# Designing a minibinder against a DNA repair methyltransferase

The target is the methylated-DNA-[protein]-cysteine S-methyltransferase of Thiohalomonas denitrificans, from an enzyme family that removes alkyl damage from DNA.

Target sequence: MSAISFDAVISTPLPGSWRVGFGLQAGRLSTLDFLPPRTPLVASGRPEVQRIAELLTDYFQDPHTTLRRIPLAPARTPFQARVRELMSAIPVGQTRSYGELAGQLRTASRAVAGACRANPVALVVPCHRVVSVSGPGGFMGAVDGPPLELKAWLLKHESV

Starting binder, 92 residues: MKFENFRLDVETFEEMIAVILTPKKSSKKEHVYVLYPYDGKWQWDEFELAEDEDFDEDVEVDEDEIEKLKEIFNKMVENNEDPEEVIEKLLQ

The site is mostly helical. On the target, T77, P78, F79 and Q80 lie beside a stretch running from L105 to A118, where small alanines and a glycine sit among the arginines R106, R110 and R117. The binder covers this surface with four β-strands.

All structures and outcomes here are computed, with each effect judged from a predicted interface and nothing measured in a lab. Each candidate adds mutations to the template, meaning the best binder so far.

Candidate 1 is E30D+F47Y. On binder strand 3, E30 forms a salt bridge with target R110, while F47 on strand 4 nestles among target F79, Q80, G114, A115 and A118. Looking at this pair, the predicted binding verdict is strongly unfavorable. No reliable arrangement of the complex emerges. A shorter acid or an added hydroxyl in a snug space could be responsible, but the two effects cannot be separated here.

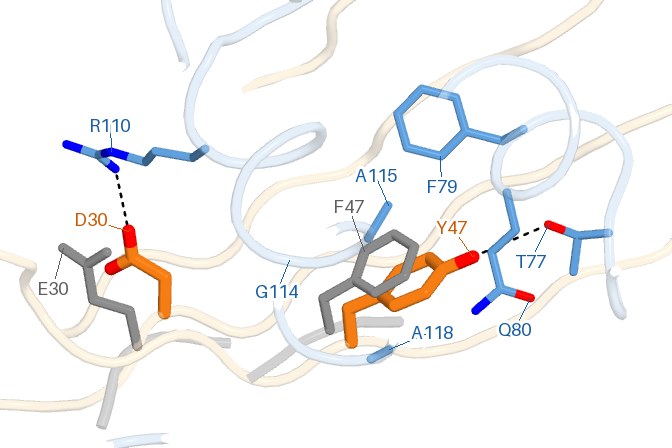
E30D+F47Y near target F79, R110 and G114, with old side chains in gray, new ones in orange and target residues in blue. Only one of the repeated predictions is pictured each time, with dashes for its possible hydrogen bonds; the text counts only contacts that most of the models share.

Candidate 2 is L49Y, which replaces a strand 4 leucine resting against target R110, A113 and G114. In the model, L49Y seems to diminish affinity. The tyrosine keeps R110 and A113 but loses G114, and binder E48 loses its backbone hydrogen bond to target R117. The larger ring may fit poorly enough to nudge the strand away.

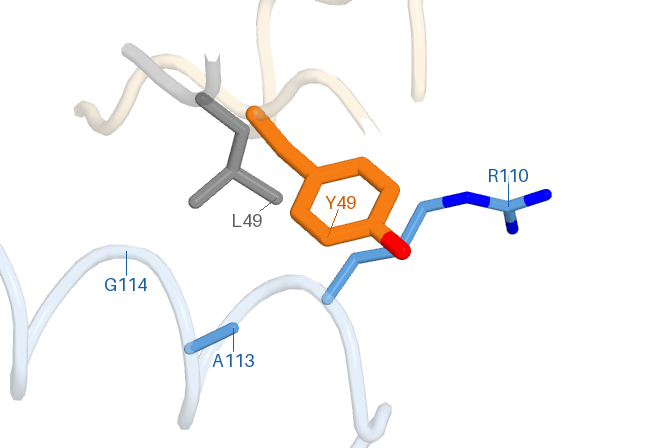
L49Y beside target R110, A113 and G114.

Candidate 3, L49Q, changes the same leucine over target R110, A113 and G114. If L49Q is made, binding is predicted to be far poorer. The binder can no longer be placed with confidence. Together with the tyrosine result, this suggests that the spot suits a nonpolar side chain of moderate size.

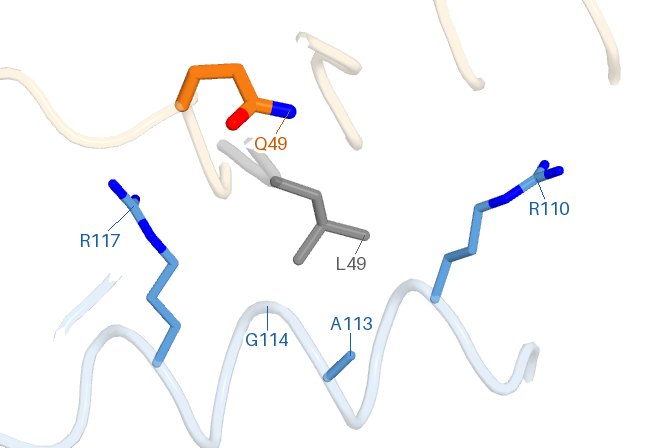
L49Q laid onto the earlier design's pose, with target R110, A113, G114 and R117.

Candidate 4 is Q43M, at a strand 4 position with no consistent target contact. For the Q43M variant, the interface is expected to bind better, and it becomes the template. The methionine reaches target P78, probably extending the nonpolar cover that binder Y36 and Y38 already give that ring.

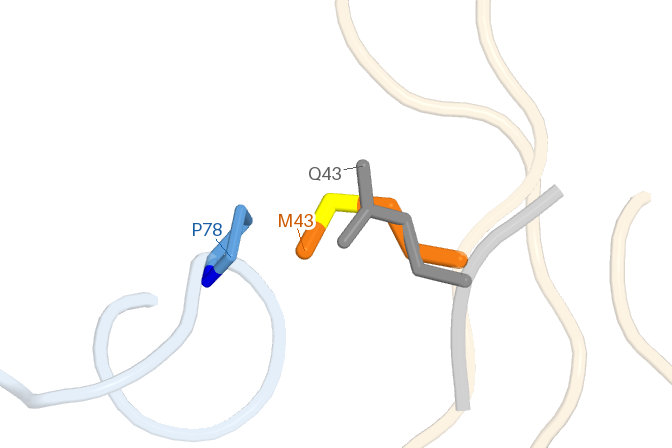
Q43M beside target P78.

Candidate 5 is A50I+E51F, farther along strand 4, where A50 grazes target R117 and E51 grazes target V143. The computed result is tighter binding, so both mutations are carried forward. I50 lies against target D144 and makes a backbone-to-backbone hydrogen bond with V143, while F51 only brushes target G141 and V143. Isoleucine favors strand geometry and may steady this segment, though neither mutation can be credited alone.

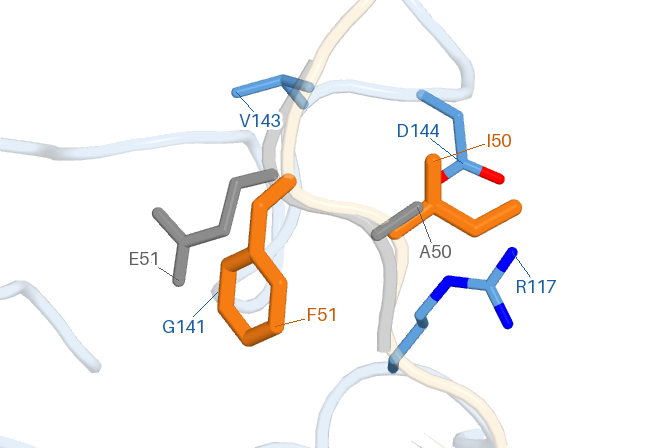
A50I+E51F with target R117, G141, V143 and D144.

Candidate 6 is E14W, in a binder loop where the glutamate forms a salt bridge with target R106. The resulting design is predicted to be a looser binder than the template. Tryptophan still leans on R106, but that contact apparently does not repay the loss of the charge pair.

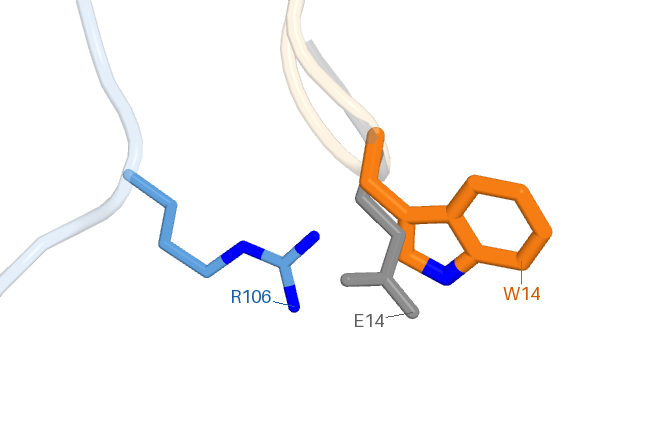
E14W beside target R106.

Candidate 7, E14W+I50F, replaces both the partner of target R106 and the isoleucine next to target V143 and D144. The modelled verdict on binding is unfavorable. W14 again trades the salt bridge for packing, while F50 keeps the isoleucine's contacts and adds target R117. Since E14W is a setback alone, this says little about F50 except that it offers no rescue.

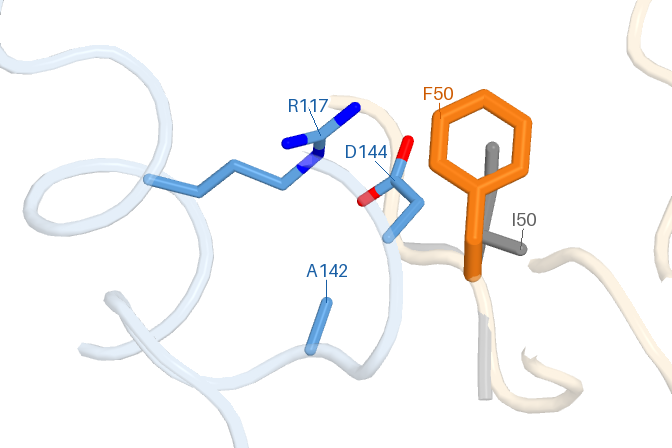
I50F with target R117, A142 and D144.

Candidate 8 is E30M+D45A. Binder E30 pairs with target R110, and D45 on strand 4 hydrogen-bonds to target T77. Together, the mutations seem to diminish predicted affinity sharply. The model finds no dependable placement for the binder. Removing two polar anchors at once is a plausible cause, with the share of each unknown.

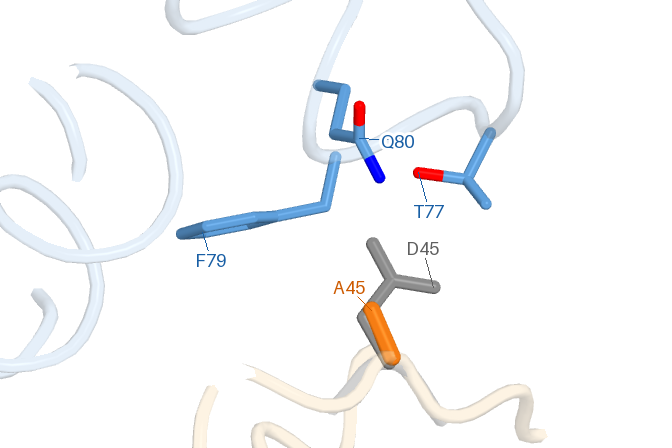
D45A laid onto the earlier design's pose, with target T77, F79 and Q80.

Candidate 9 is M16Y+V34F. Both M16 on strand 2 and V34 on strand 3 touch target F79, and V34 also meets target A111. With these mutations, modelled binding is much poorer. The complex is too uncertain to read contacts from, but two new rings may well crowd the space around F79.

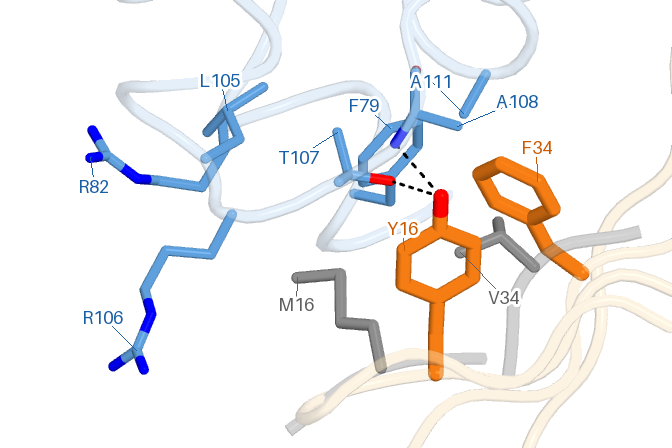
M16Y+V34F with target residues including F79, T107 and A111.

Candidate 10, E14V+F47H, changes the acid facing target R106 and the phenylalanine seated between target F79 and the helix bearing G114. This variant is computed to bind far worse, with no trustworthy bound structure. Valine cannot form a salt bridge, and histidine is smaller and more polar than phenylalanine, so either could contribute.

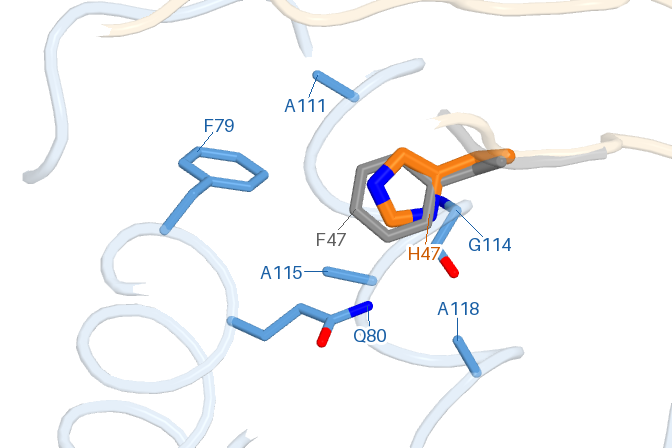
F47H among target F79, Q80, A111, G114, A115 and A118.

Candidate 11 is F13L, on strand 1, where the ring lies across the target loop of R106, T107 and A108. The computation gives much weaker binding. Leucine touches the same three residues, and binder M16 even gains target T107, so the contacts do not explain the drop. Perhaps a flat ring matches this loop better than a branched chain.

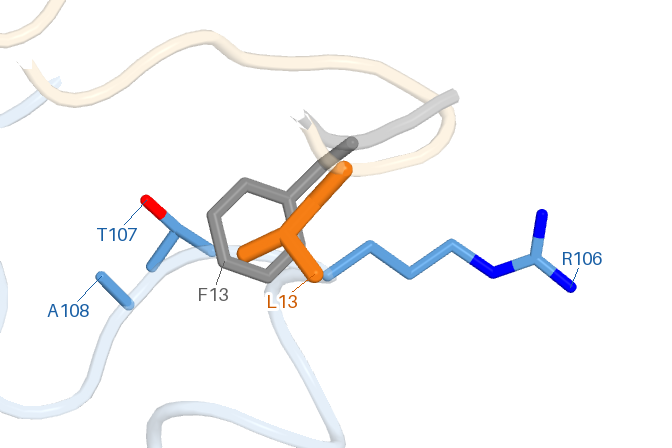
F13L against target R106, T107 and A108.

Candidate 12 is A18V+I66V. On strand 2, A18 only just reaches target A108, while I66 in the binder's second helix has no stable target contact. The result is a tighter predicted binder than the template, and both mutations stay. V18 packs against target A108 and A111, binder M16 gains target T107, and binder V32 gives up A111. Valine plausibly fills a small gap at position 18, although I66V may also contribute.

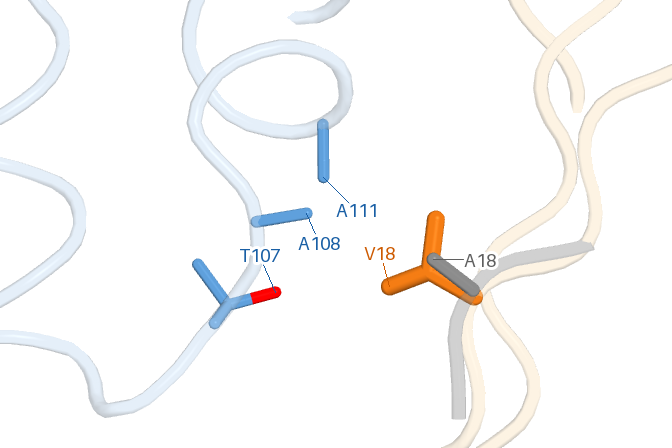
A18V with target T107, A108 and A111.

Candidate 13 is R7D+W44Y, on strands 1 and 4, where neither residue holds a lasting contact with the target. The predicted binding verdict is neutral, and the template is unchanged. The replacements do not engage the target either, which probably explains the indifference.

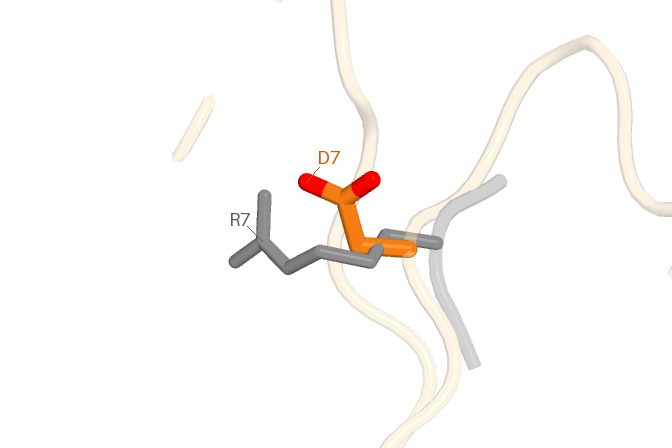
R7D, with no target residue close enough to be drawn.

Candidate 14 is F13Y+V18M. Binder F13 covers target R106 through A108, and V18 meets target A108 and A111. The pair appears to cut modelled affinity severely. Y13 loses R106, and M18 exchanges A111 for target R110. Binder E30 also stops packing against R110, and binder V34 loses A111, suggesting that the added bulk disturbs neighboring positions.

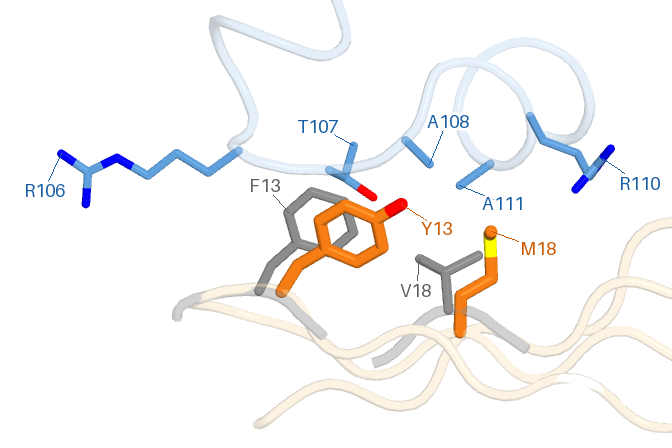
F13Y+V18M with target R106, T107, A108, R110 and A111.

Candidate 15, F47Q, changes only the ring that contacts target F79, Q80, G114, A115 and A118. If F47Q is made, binding is expected to be far poorer. Glutamine retains just G114, and binder Y36 loses a hydrogen bond to the backbone of target F79. The target's small residues seem to form a shallow hollow that a flexible polar chain fills badly.

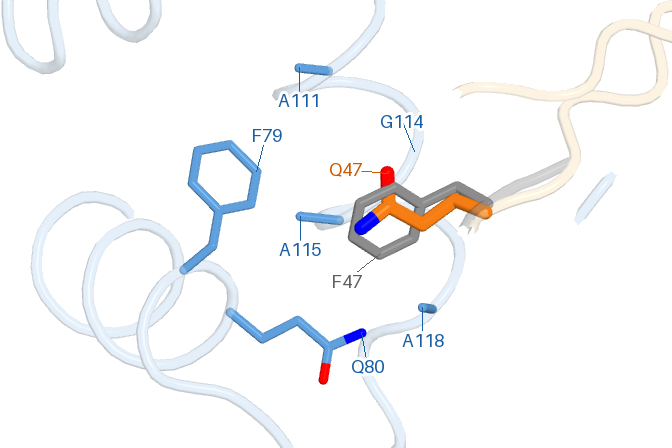
F47Q among target F79, Q80, A111, G114, A115 and A118.

Candidate 16 is F13L+E30D, altering the ring on target R106 through A108 and the acid on target R110. For this variant, the interface is predicted to bind worse. L13 holds only T107, while D30 keeps the salt bridge without the packing, so reduced surface contact is a likely cause. The drop is milder than for F13L alone, but the templates differ, so this does not show that D30 helps.

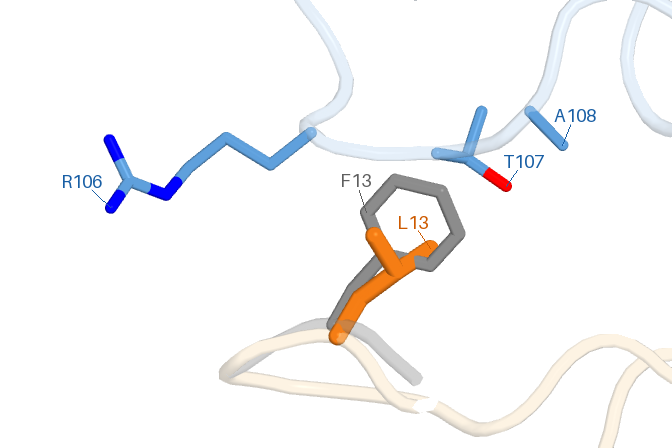
F13L with target R106, T107 and A108.

Candidate 17 is F47K+F51Y. Binder F47 occupies the hollow beside target F79, whereas F51 merely skims target R110 and V143. Computed binding is far weaker, and no convincing complex forms. Placing a charge in a largely nonpolar hollow is the likelier problem, though F51Y is not tested separately.

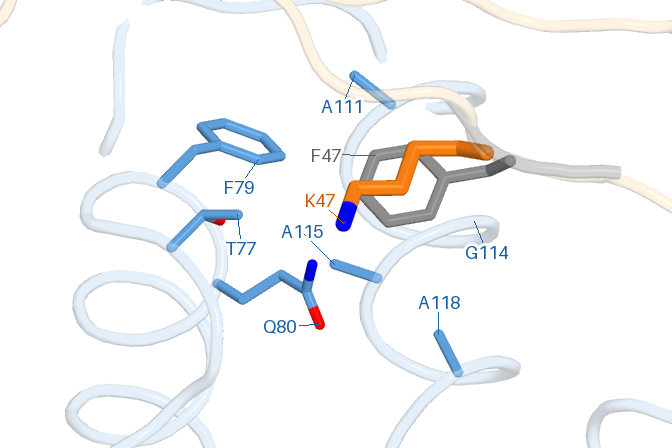
F47K laid onto the earlier design's pose, with target residues including F79, G114, A115 and A118.

Candidate 18 is Y38V, on strand 3, where the tyrosine rests on target P78. The resulting design is predicted to bind about as tightly as the template, which keeps Y38. Valine also touches P78, so a smaller nonpolar group appears sufficient here.

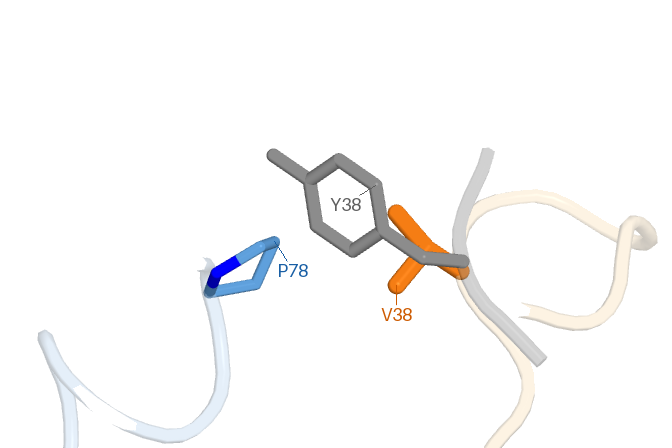
Y38V beside target P78.

The best design overall is candidate 12, carrying A18V+Q43M+A50I+E51F+I66V. It is predicted to bind far better than the starting design, and its interface is modelled with confidence.

Final sequence: MKFENFRLDVETFEEMIVVILTPKKSSKKEHVYVLYPYDGKWMWDEFELIFDEDFDEDVEVDEDEVEKLKEIFNKMVENNEDPEEVIEKLLQ

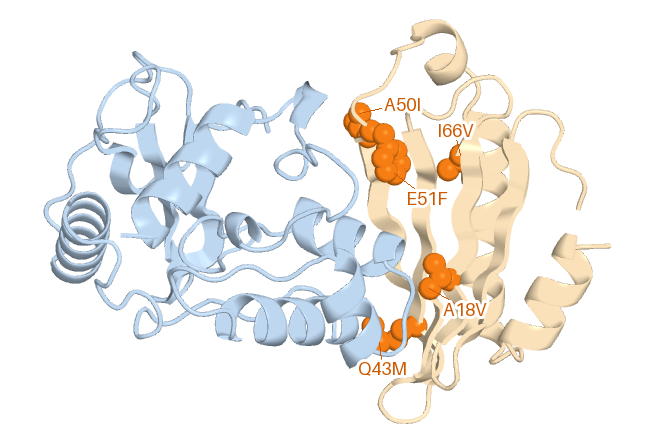
The whole final complex, with the target in pale blue, the binder in pale orange and side chains that differ from the start as orange spheres.

For this target, the predictions favor a closely fitted nonpolar sheet built around three binder residues. F47 fills the hollow between target F79 and the G114 helix, F13 covers the target's R106 to A108 loop, and L49 sits over target A113 and G114. Around them, the favored design uses modest nonpolar side chains: M16 and V34 against target F79, V18 against target A108 and A111, and M43 against target P78. Binder position 38 accepts tyrosine or valine. I50 and F51 are favored as a pair, although in the final model I50 rests on target R117 and its earlier hydrogen bond to V143 is no longer evident.

The favored polar links join binder E30 to target R110, binder D45 to target T77, binder Y36 to the backbone of target F79, and binder E48, through a backbone hydrogen bond, to target R117. Glutamate is also preferred over tryptophan at binder position 14, even though its salt bridge is not among the final contacts.

The predictions argue against polar replacements at binder positions 47 and 49, tyrosine at 49 and leucine at 13. With less certainty about the individual mutations, they also discourage stripping the acids from 30 and 45 together, or adding bulk beyond M16, V18 and V34.